Side-chain replacements in a nanobody against a STAS-like protein

Target, a STAS-like domain-containing protein from Bacteroidota: MILNISTVINQSNAISHSDGLRLYDYVITNLKGKDFILSFGGINRVSTAFLNASIGKLFVDGYFSESFIDKTSTKEIILKKIESVISNAKNPDIYNQAVNDAQQFC

Starting nanobody: QVQLQESGGGLVQAGGSLTLSCAVSGLTFSDNDMGWFRQAPGKEREFVAAISSLLGSTYYTDSVKGRFTISRDNAKNTVFLQMNSLKPEDTAVYYCAAFVAVRNPSTLRLKYEAYWGQGTQVTVSS

The site is mostly helical. The nanobody's CDR2 loop lies against target Glu66, Lys71 and the helix carrying Glu83. CDR3 reaches the target loops around Lys34 and Gly62, while framework residues cover target Tyr95 and Val99. Numbering is sequential along each chain, not by an antibody scheme.

All structures and effects on binding described here come from computation rather than experiment. Each variant is compared with the parent, the best design so far, and every replacement is in the binder.

1. What does D31E do in CDR1, where Asp31 only grazes target Ser67? Result: Binding is predicted to stay about the same. The longer glutamate keeps both the charge and the marginal contact.

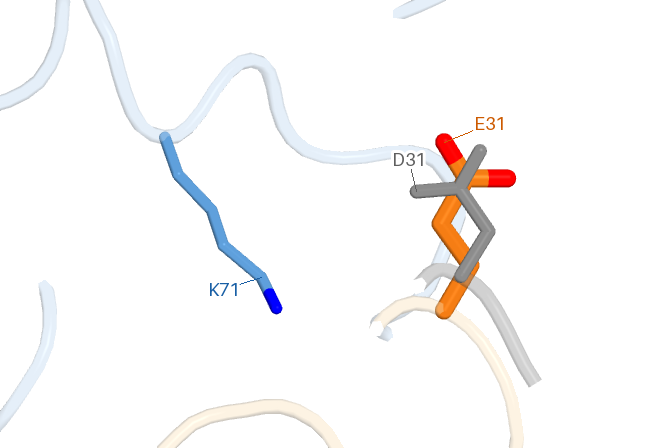
D31E near target Lys71, with the old side chain gray, the new one orange and target residues blue. Each close-up shows one of several predicted models, with close polar atoms joined by dashes; a bond that most other predictions lack is treated as absent in the text.

2. Binder Leu54 rests against target Glu66, Lys71, Ile82 and Glu83. How does L54V fare? Result: It is predicted to be tolerated. The shorter valine keeps only Glu66 and Lys71, and a new salt bridge from binder Lys111 to target Asp101 may offset the loss.

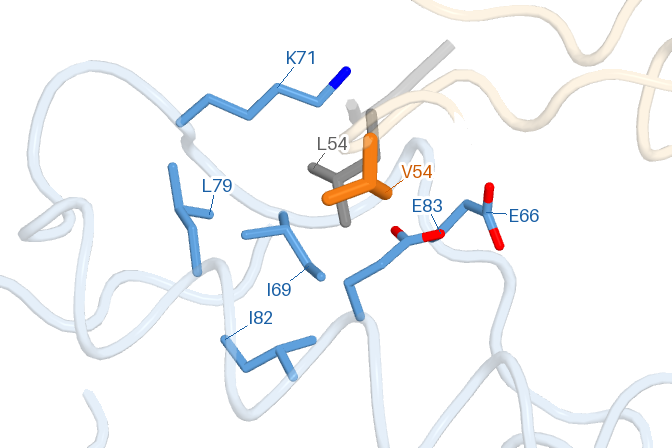
L54V among target Glu66, Lys71, Ile82 and Glu83.

3. What follows from F99M in CDR3, where Phe99 brushes target Tyr95? Result: Predicted binding hardly moves. Flexible methionine settles against the tyrosine ring, with no evident benefit.

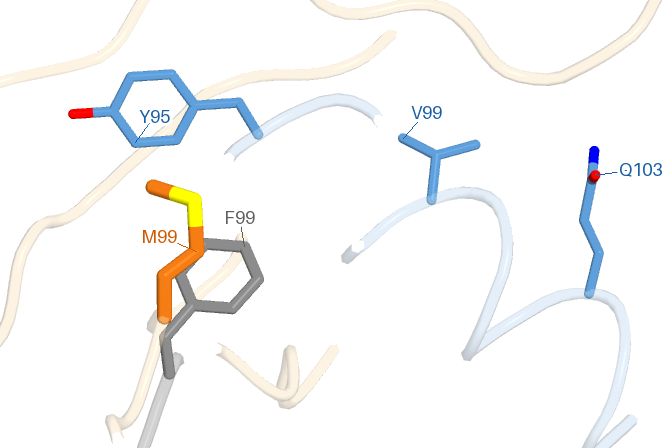
F99M beside target Tyr95 and Val99.

4. Binder Arg103 and Arg109 hydrogen-bond to the target backbone at Lys34 and Asp61, respectively, and Arg109 also lies against target Tyr63. What about R103M+R109L? Result: The pair is expected neither to help nor to hurt. Met103 meets target Gly33, Leu109 keeps Tyr63, and binder Leu54 leaves target Glu66. Both lost hydrogen bonds appear dispensable.

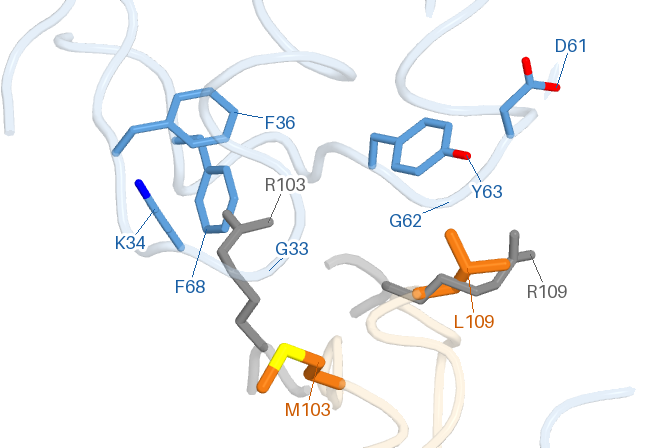
R103M+R109L with target Gly33, Lys34, Asp61 and Tyr63.

5. Binder Asp33 forms a salt bridge with target Lys90 but sits near the like-charged target Glu66. What does the charge reversal D33R do? Result: The variant is predicted to bind much like the parent. Arginine pairs with Glu66 instead, and binder Tyr59 loses contact with Lys90, suggesting an even trade.

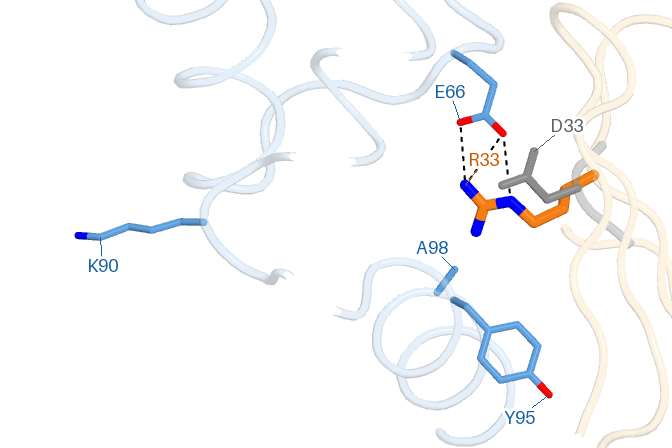
D33R with target Glu66 and Lys90.

6. In CDR2, Ser52 hydrogen-bonds to target Glu83. How does S52E compare? Result: It is predicted to impair binding. No reliable pose emerges, but a longer, negative side chain would plausibly crowd and repel Glu83.

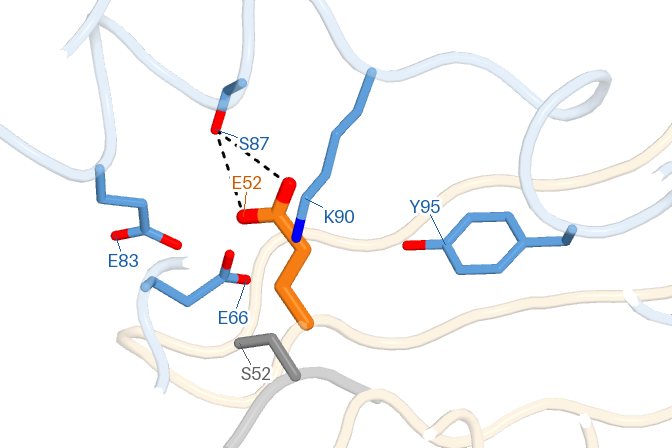
S52E with target Glu66, Glu83 and Lys90.

7. What happens with A50L, given that binder Ala50 touches target Tyr95? Result: No clear change in binding is predicted. Leucine also reaches target Lys90, and binder Ala114 meets target Ala98. Binder Tyr112 gains contact with Tyr95 as binder Phe47 loses it, so the packing may mostly be redistributed.

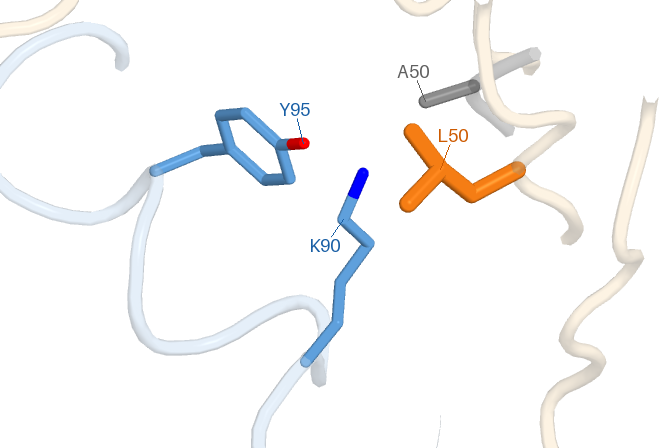
A50L beside target Lys90 and Tyr95.

8. How does L54M fare at the leucine surrounded by target Glu66, Lys71, Ile82 and Glu83? Result: This variant is predicted to bind more weakly, and its placement is uncertain. Since valine is tolerated, the spot may prefer a compact, branched side chain to a long, flexible one.

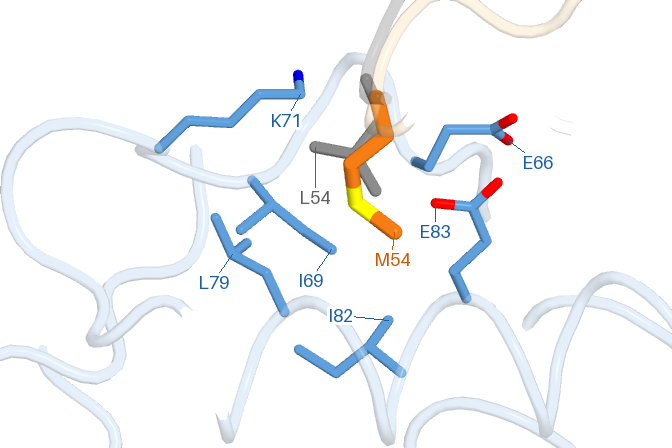
L54M among target Glu66, Lys71, Ile82 and Glu83.

9. Binder Asp31 skims target Ser67, while binder Arg109 contacts target Tyr63 and the Asp61 backbone. What does D31Q+R109Y do? Result: Both are predicted to be tolerated together. Gln31 stays peripheral, Tyr109 keeps Tyr63 without the hydrogen bond, and binder Leu108 reaches target Val27. Covering Tyr63 may be enough for position 109.

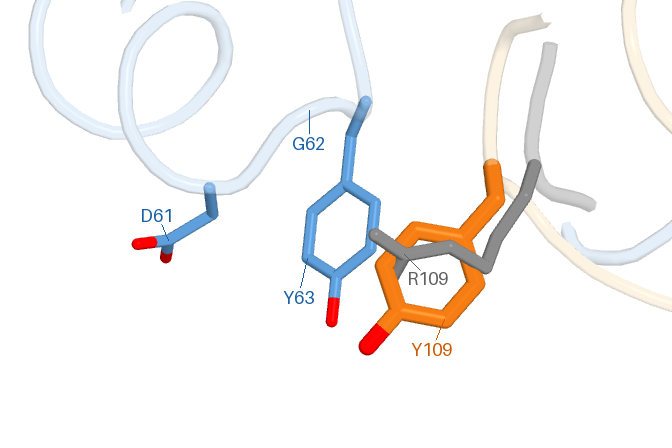
R109Y with target Asp61, Gly62 and Tyr63.

10. Binder Leu54 touches target Glu66, Lys71, Ile82 and Glu83. Its neighbor Leu55 covers target Leu79, Lys80 and Glu83, with a backbone hydrogen bond to the last. What comes of L54I+L55G? Result: Predicted binding is essentially unchanged. Glycine gives up nearly all contact, while Ile54 trades Ile82 for Leu79. Binder Ser52 switches from target Glu83 to Glu66, and target Lys71 exchanges a hydrogen bond with binder Ser53 for a salt bridge with binder Asp31. These adjustments may compensate.

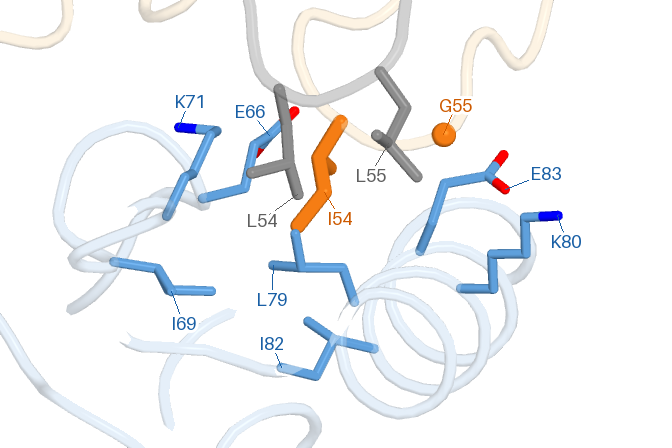
L54I+L55G with target Glu66, Lys71, Leu79 and Glu83.

11. In CDR3, Ser106 has no lasting contact with the target. Does S106E matter? Result: It is expected to make little difference to binding. Glutamate finds no steady partner either.

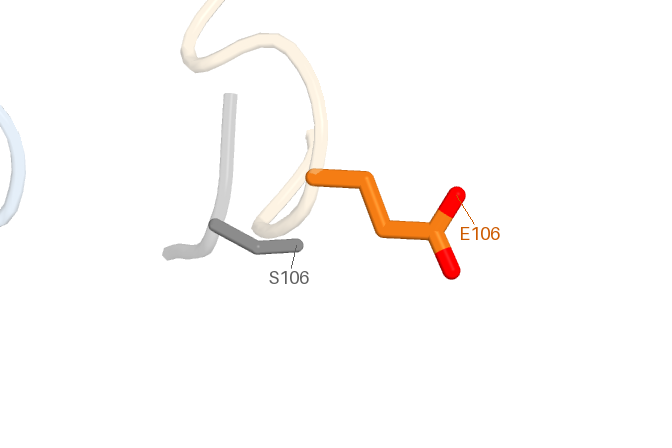
S106E, with the old binder overlaid on the new pose and no target residue near enough to draw.

12. Binder Tyr59 lies against target Ser87 and Lys90. What does Y59W change? Result: Modelled binding stays level. Tryptophan covers the same residues, so the larger ring apparently adds little.

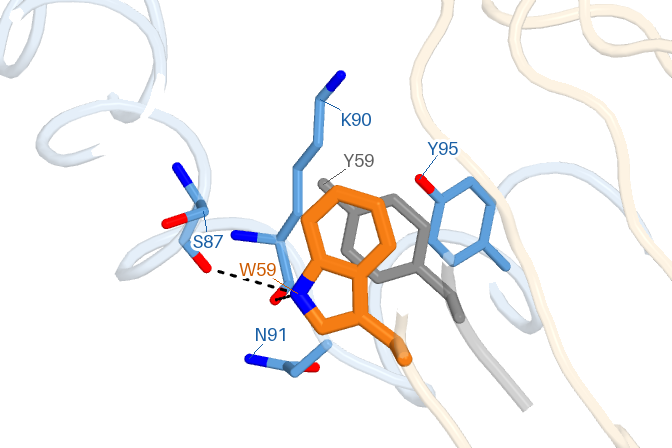
Y59W beside target Ser87 and Lys90.

13. What about S106A, at the binder serine that lacks a steady target partner? Result: It is predicted to be tolerated. Alanine grazes target Lys32, binder Pro105 gains backbone and packing contacts with target Gly33, and binder Arg103 meets target Phe68. Why these bring no gain is unclear.

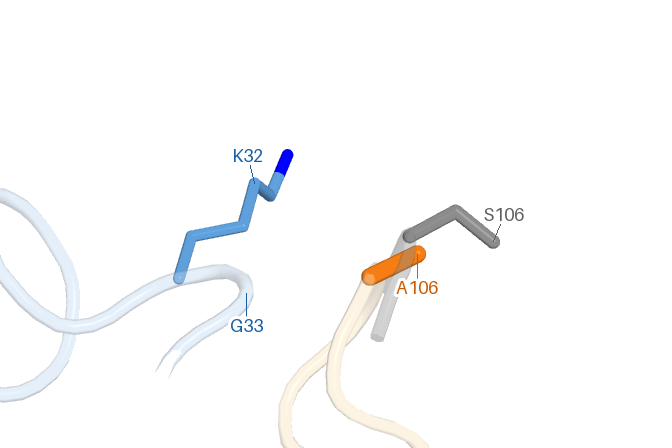
S106A near target Lys32 and Gly33.

14. In the parent, Pro105 makes no consistent target contact. How does P105Q fare? Result: Binding is predicted to be similar. Glutamine also stays unengaged, and proline's rigidity seems unnecessary here.

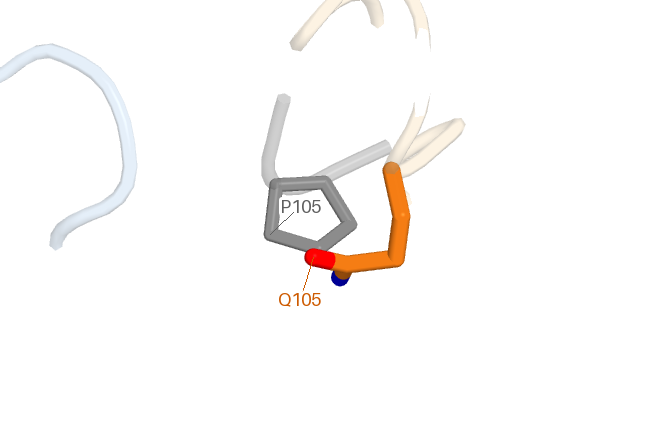
P105Q, with the old binder superimposed on the new pose and no target residue within drawing range.

15. Binder Leu55 contacts target Leu79, Lys80 and Glu83, and binder Arg109 contacts target Asp61 and Tyr63. What does L55V+R109K do? Result: The variant is predicted to bind far more tightly and becomes the parent. Val55 sits against Leu79 and Glu83, and Lys109 against target Gly62 and Tyr63, neither keeping its predecessor's hydrogen bond. Binder Asp31 now rests on target Ser67, and binder Arg103 bonds to the target Gly33 backbone. Smaller side chains may let both loops seat better, but neither replacement can be credited alone.

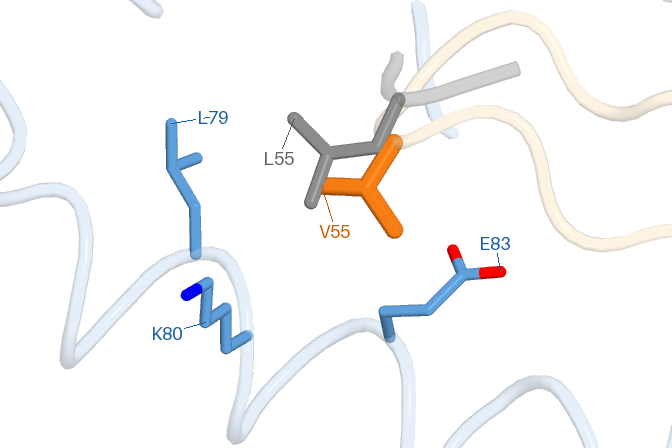
L55V beside target Leu79, Lys80 and Glu83.

16. In this parent, Asp33 remains near target Glu66, pairs with target Lys90 and hydrogen-bonds to target Tyr95. Binder Tyr112 hydrogen-bonds to Glu66 and touches target Ile94. What follows from D33L+Y112K? Result: The pair is expected to hurt binding. The pose shifts, Leu33 only brushes Glu66, and Lys112 has no steady partner. Binder Ala50 and Phe99 leave Tyr95, although binder Arg103 gains target Phe36 and Phe68. Losing the polar network is a likely cause, with each replacement's share unknown.

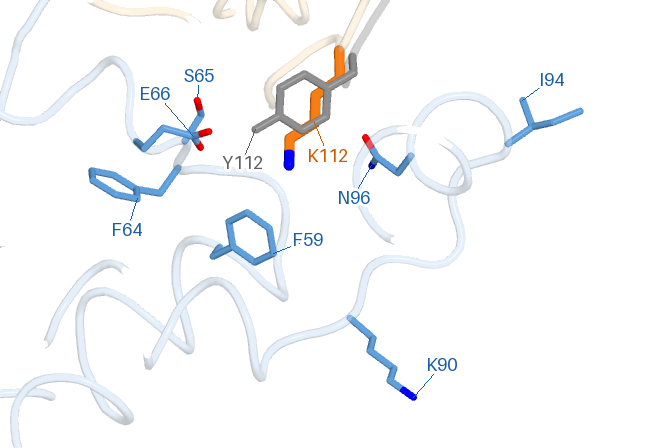
Y112K with target Phe59, Glu66 and Ile94.

17. Binder Leu110 shares a backbone hydrogen bond with target Gly62 and nestles against target Phe64 and Phe68. How does L110I compare? Result: It is predicted to be neutral for binding. Isoleucine keeps these contacts and adds packing against target Gly62 and Tyr63, so either isomer seems to suit this aromatic patch.

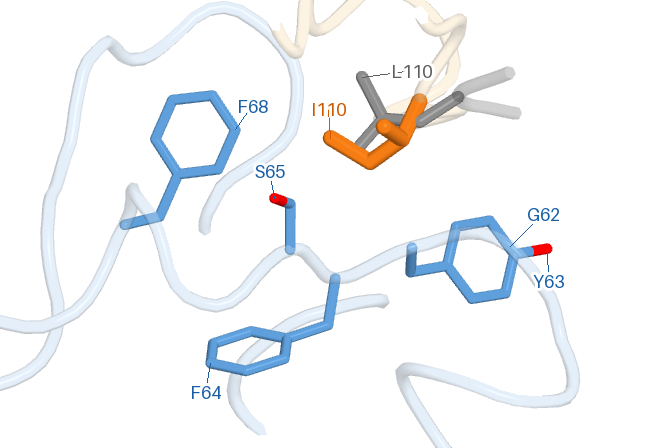
L110I with target Gly62, Tyr63, Phe64 and Phe68.

18. Binder Ser52 bonds to target Glu83, while binder Leu54 now touches target Glu66, Ile69, Lys71, Leu79, Ile82 and Glu83. What does S52N+L54F do? Result: It is predicted to be severely damaging to binding. The binder cannot be placed with confidence. Larger side chains may overfill this enclosed region, though either could be responsible.

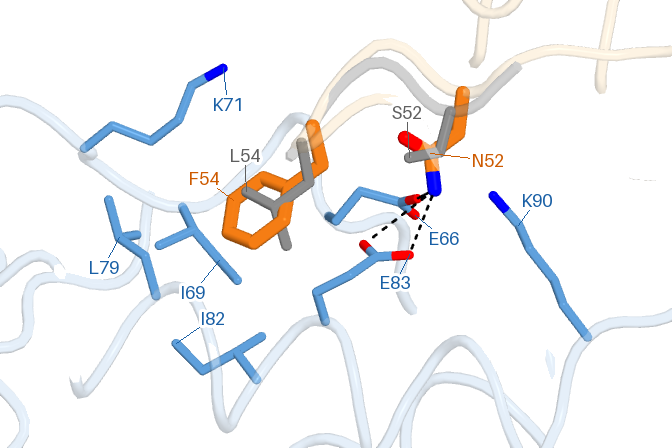
S52N+L54F among target Glu66, Lys71, Ile82 and Glu83.

19. What happens with S52T, at the binder serine that hydrogen-bonds to target Glu83? Result: It is predicted to improve binding and is carried forward. Threonine keeps the bond and also presses against Glu83, which binder Ser57 ceases to do. Binder Leu110 and Tyr112 gain packing against target Gly62 and Glu66, respectively. The added methyl probably fills space while preserving the hydroxyl that glutamate and asparagine lack.

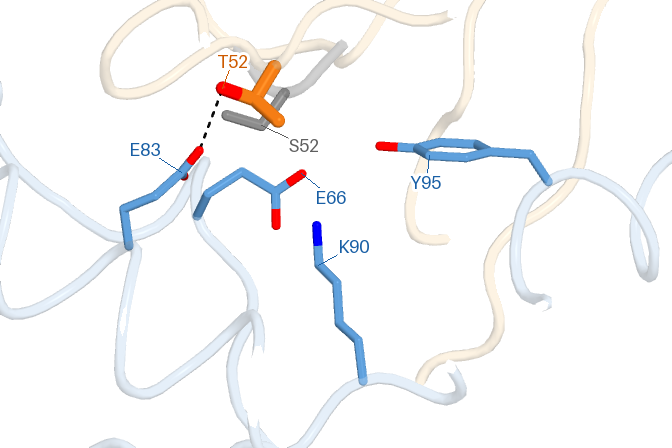
S52T with target Glu66, Glu83 and Lys90.

The best design overall carries S52T+L55V+R109K: QVQLQESGGGLVQAGGSLTLSCAVSGLTFSDNDMGWFRQAPGKEREFVAAITSLVGSTYYTDSVKGRFTISRDNAKNTVFLQMNSLKPEDTAVYYCAAFVAVRNPSTLKLKYEAYWGQGTQVTVSS

It is predicted to bind far more tightly than the starting nanobody, with moderate confidence in the modelled interface.

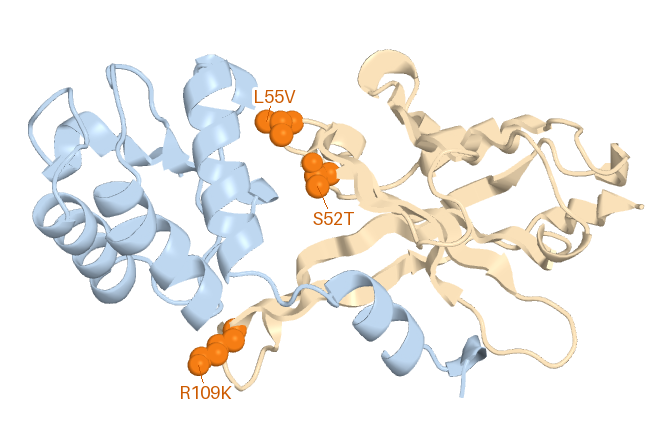
The final complex, with the target pale blue, the binder pale orange and the side chains changed by S52T+L55V+R109K as orange spheres.

The predictions favor a compact CDR2 against the target's Glu83 helix: a small hydroxyl side chain at binder position 52, preferably threonine, and a branched aliphatic one at 54. They favor binder Val55 and Lys109 as a pair, the lysine lying along target Gly62 and Tyr63. Leucine or isoleucine at binder position 110 suits target Phe64 and Phe68. Binder Phe37, Phe47, Ala50 and Phe99 cover target Tyr95, while binder Asp33 and Tyr112 supply polar contacts around target Lys90 and Glu66.

The changes tried at binder positions 31, 59, 105 and 106 offer little. The predictions argue against glutamate at 52, methionine at 54, the bulkier S52N+L54F pair, and removing the polar contacts of 33 and 112 together.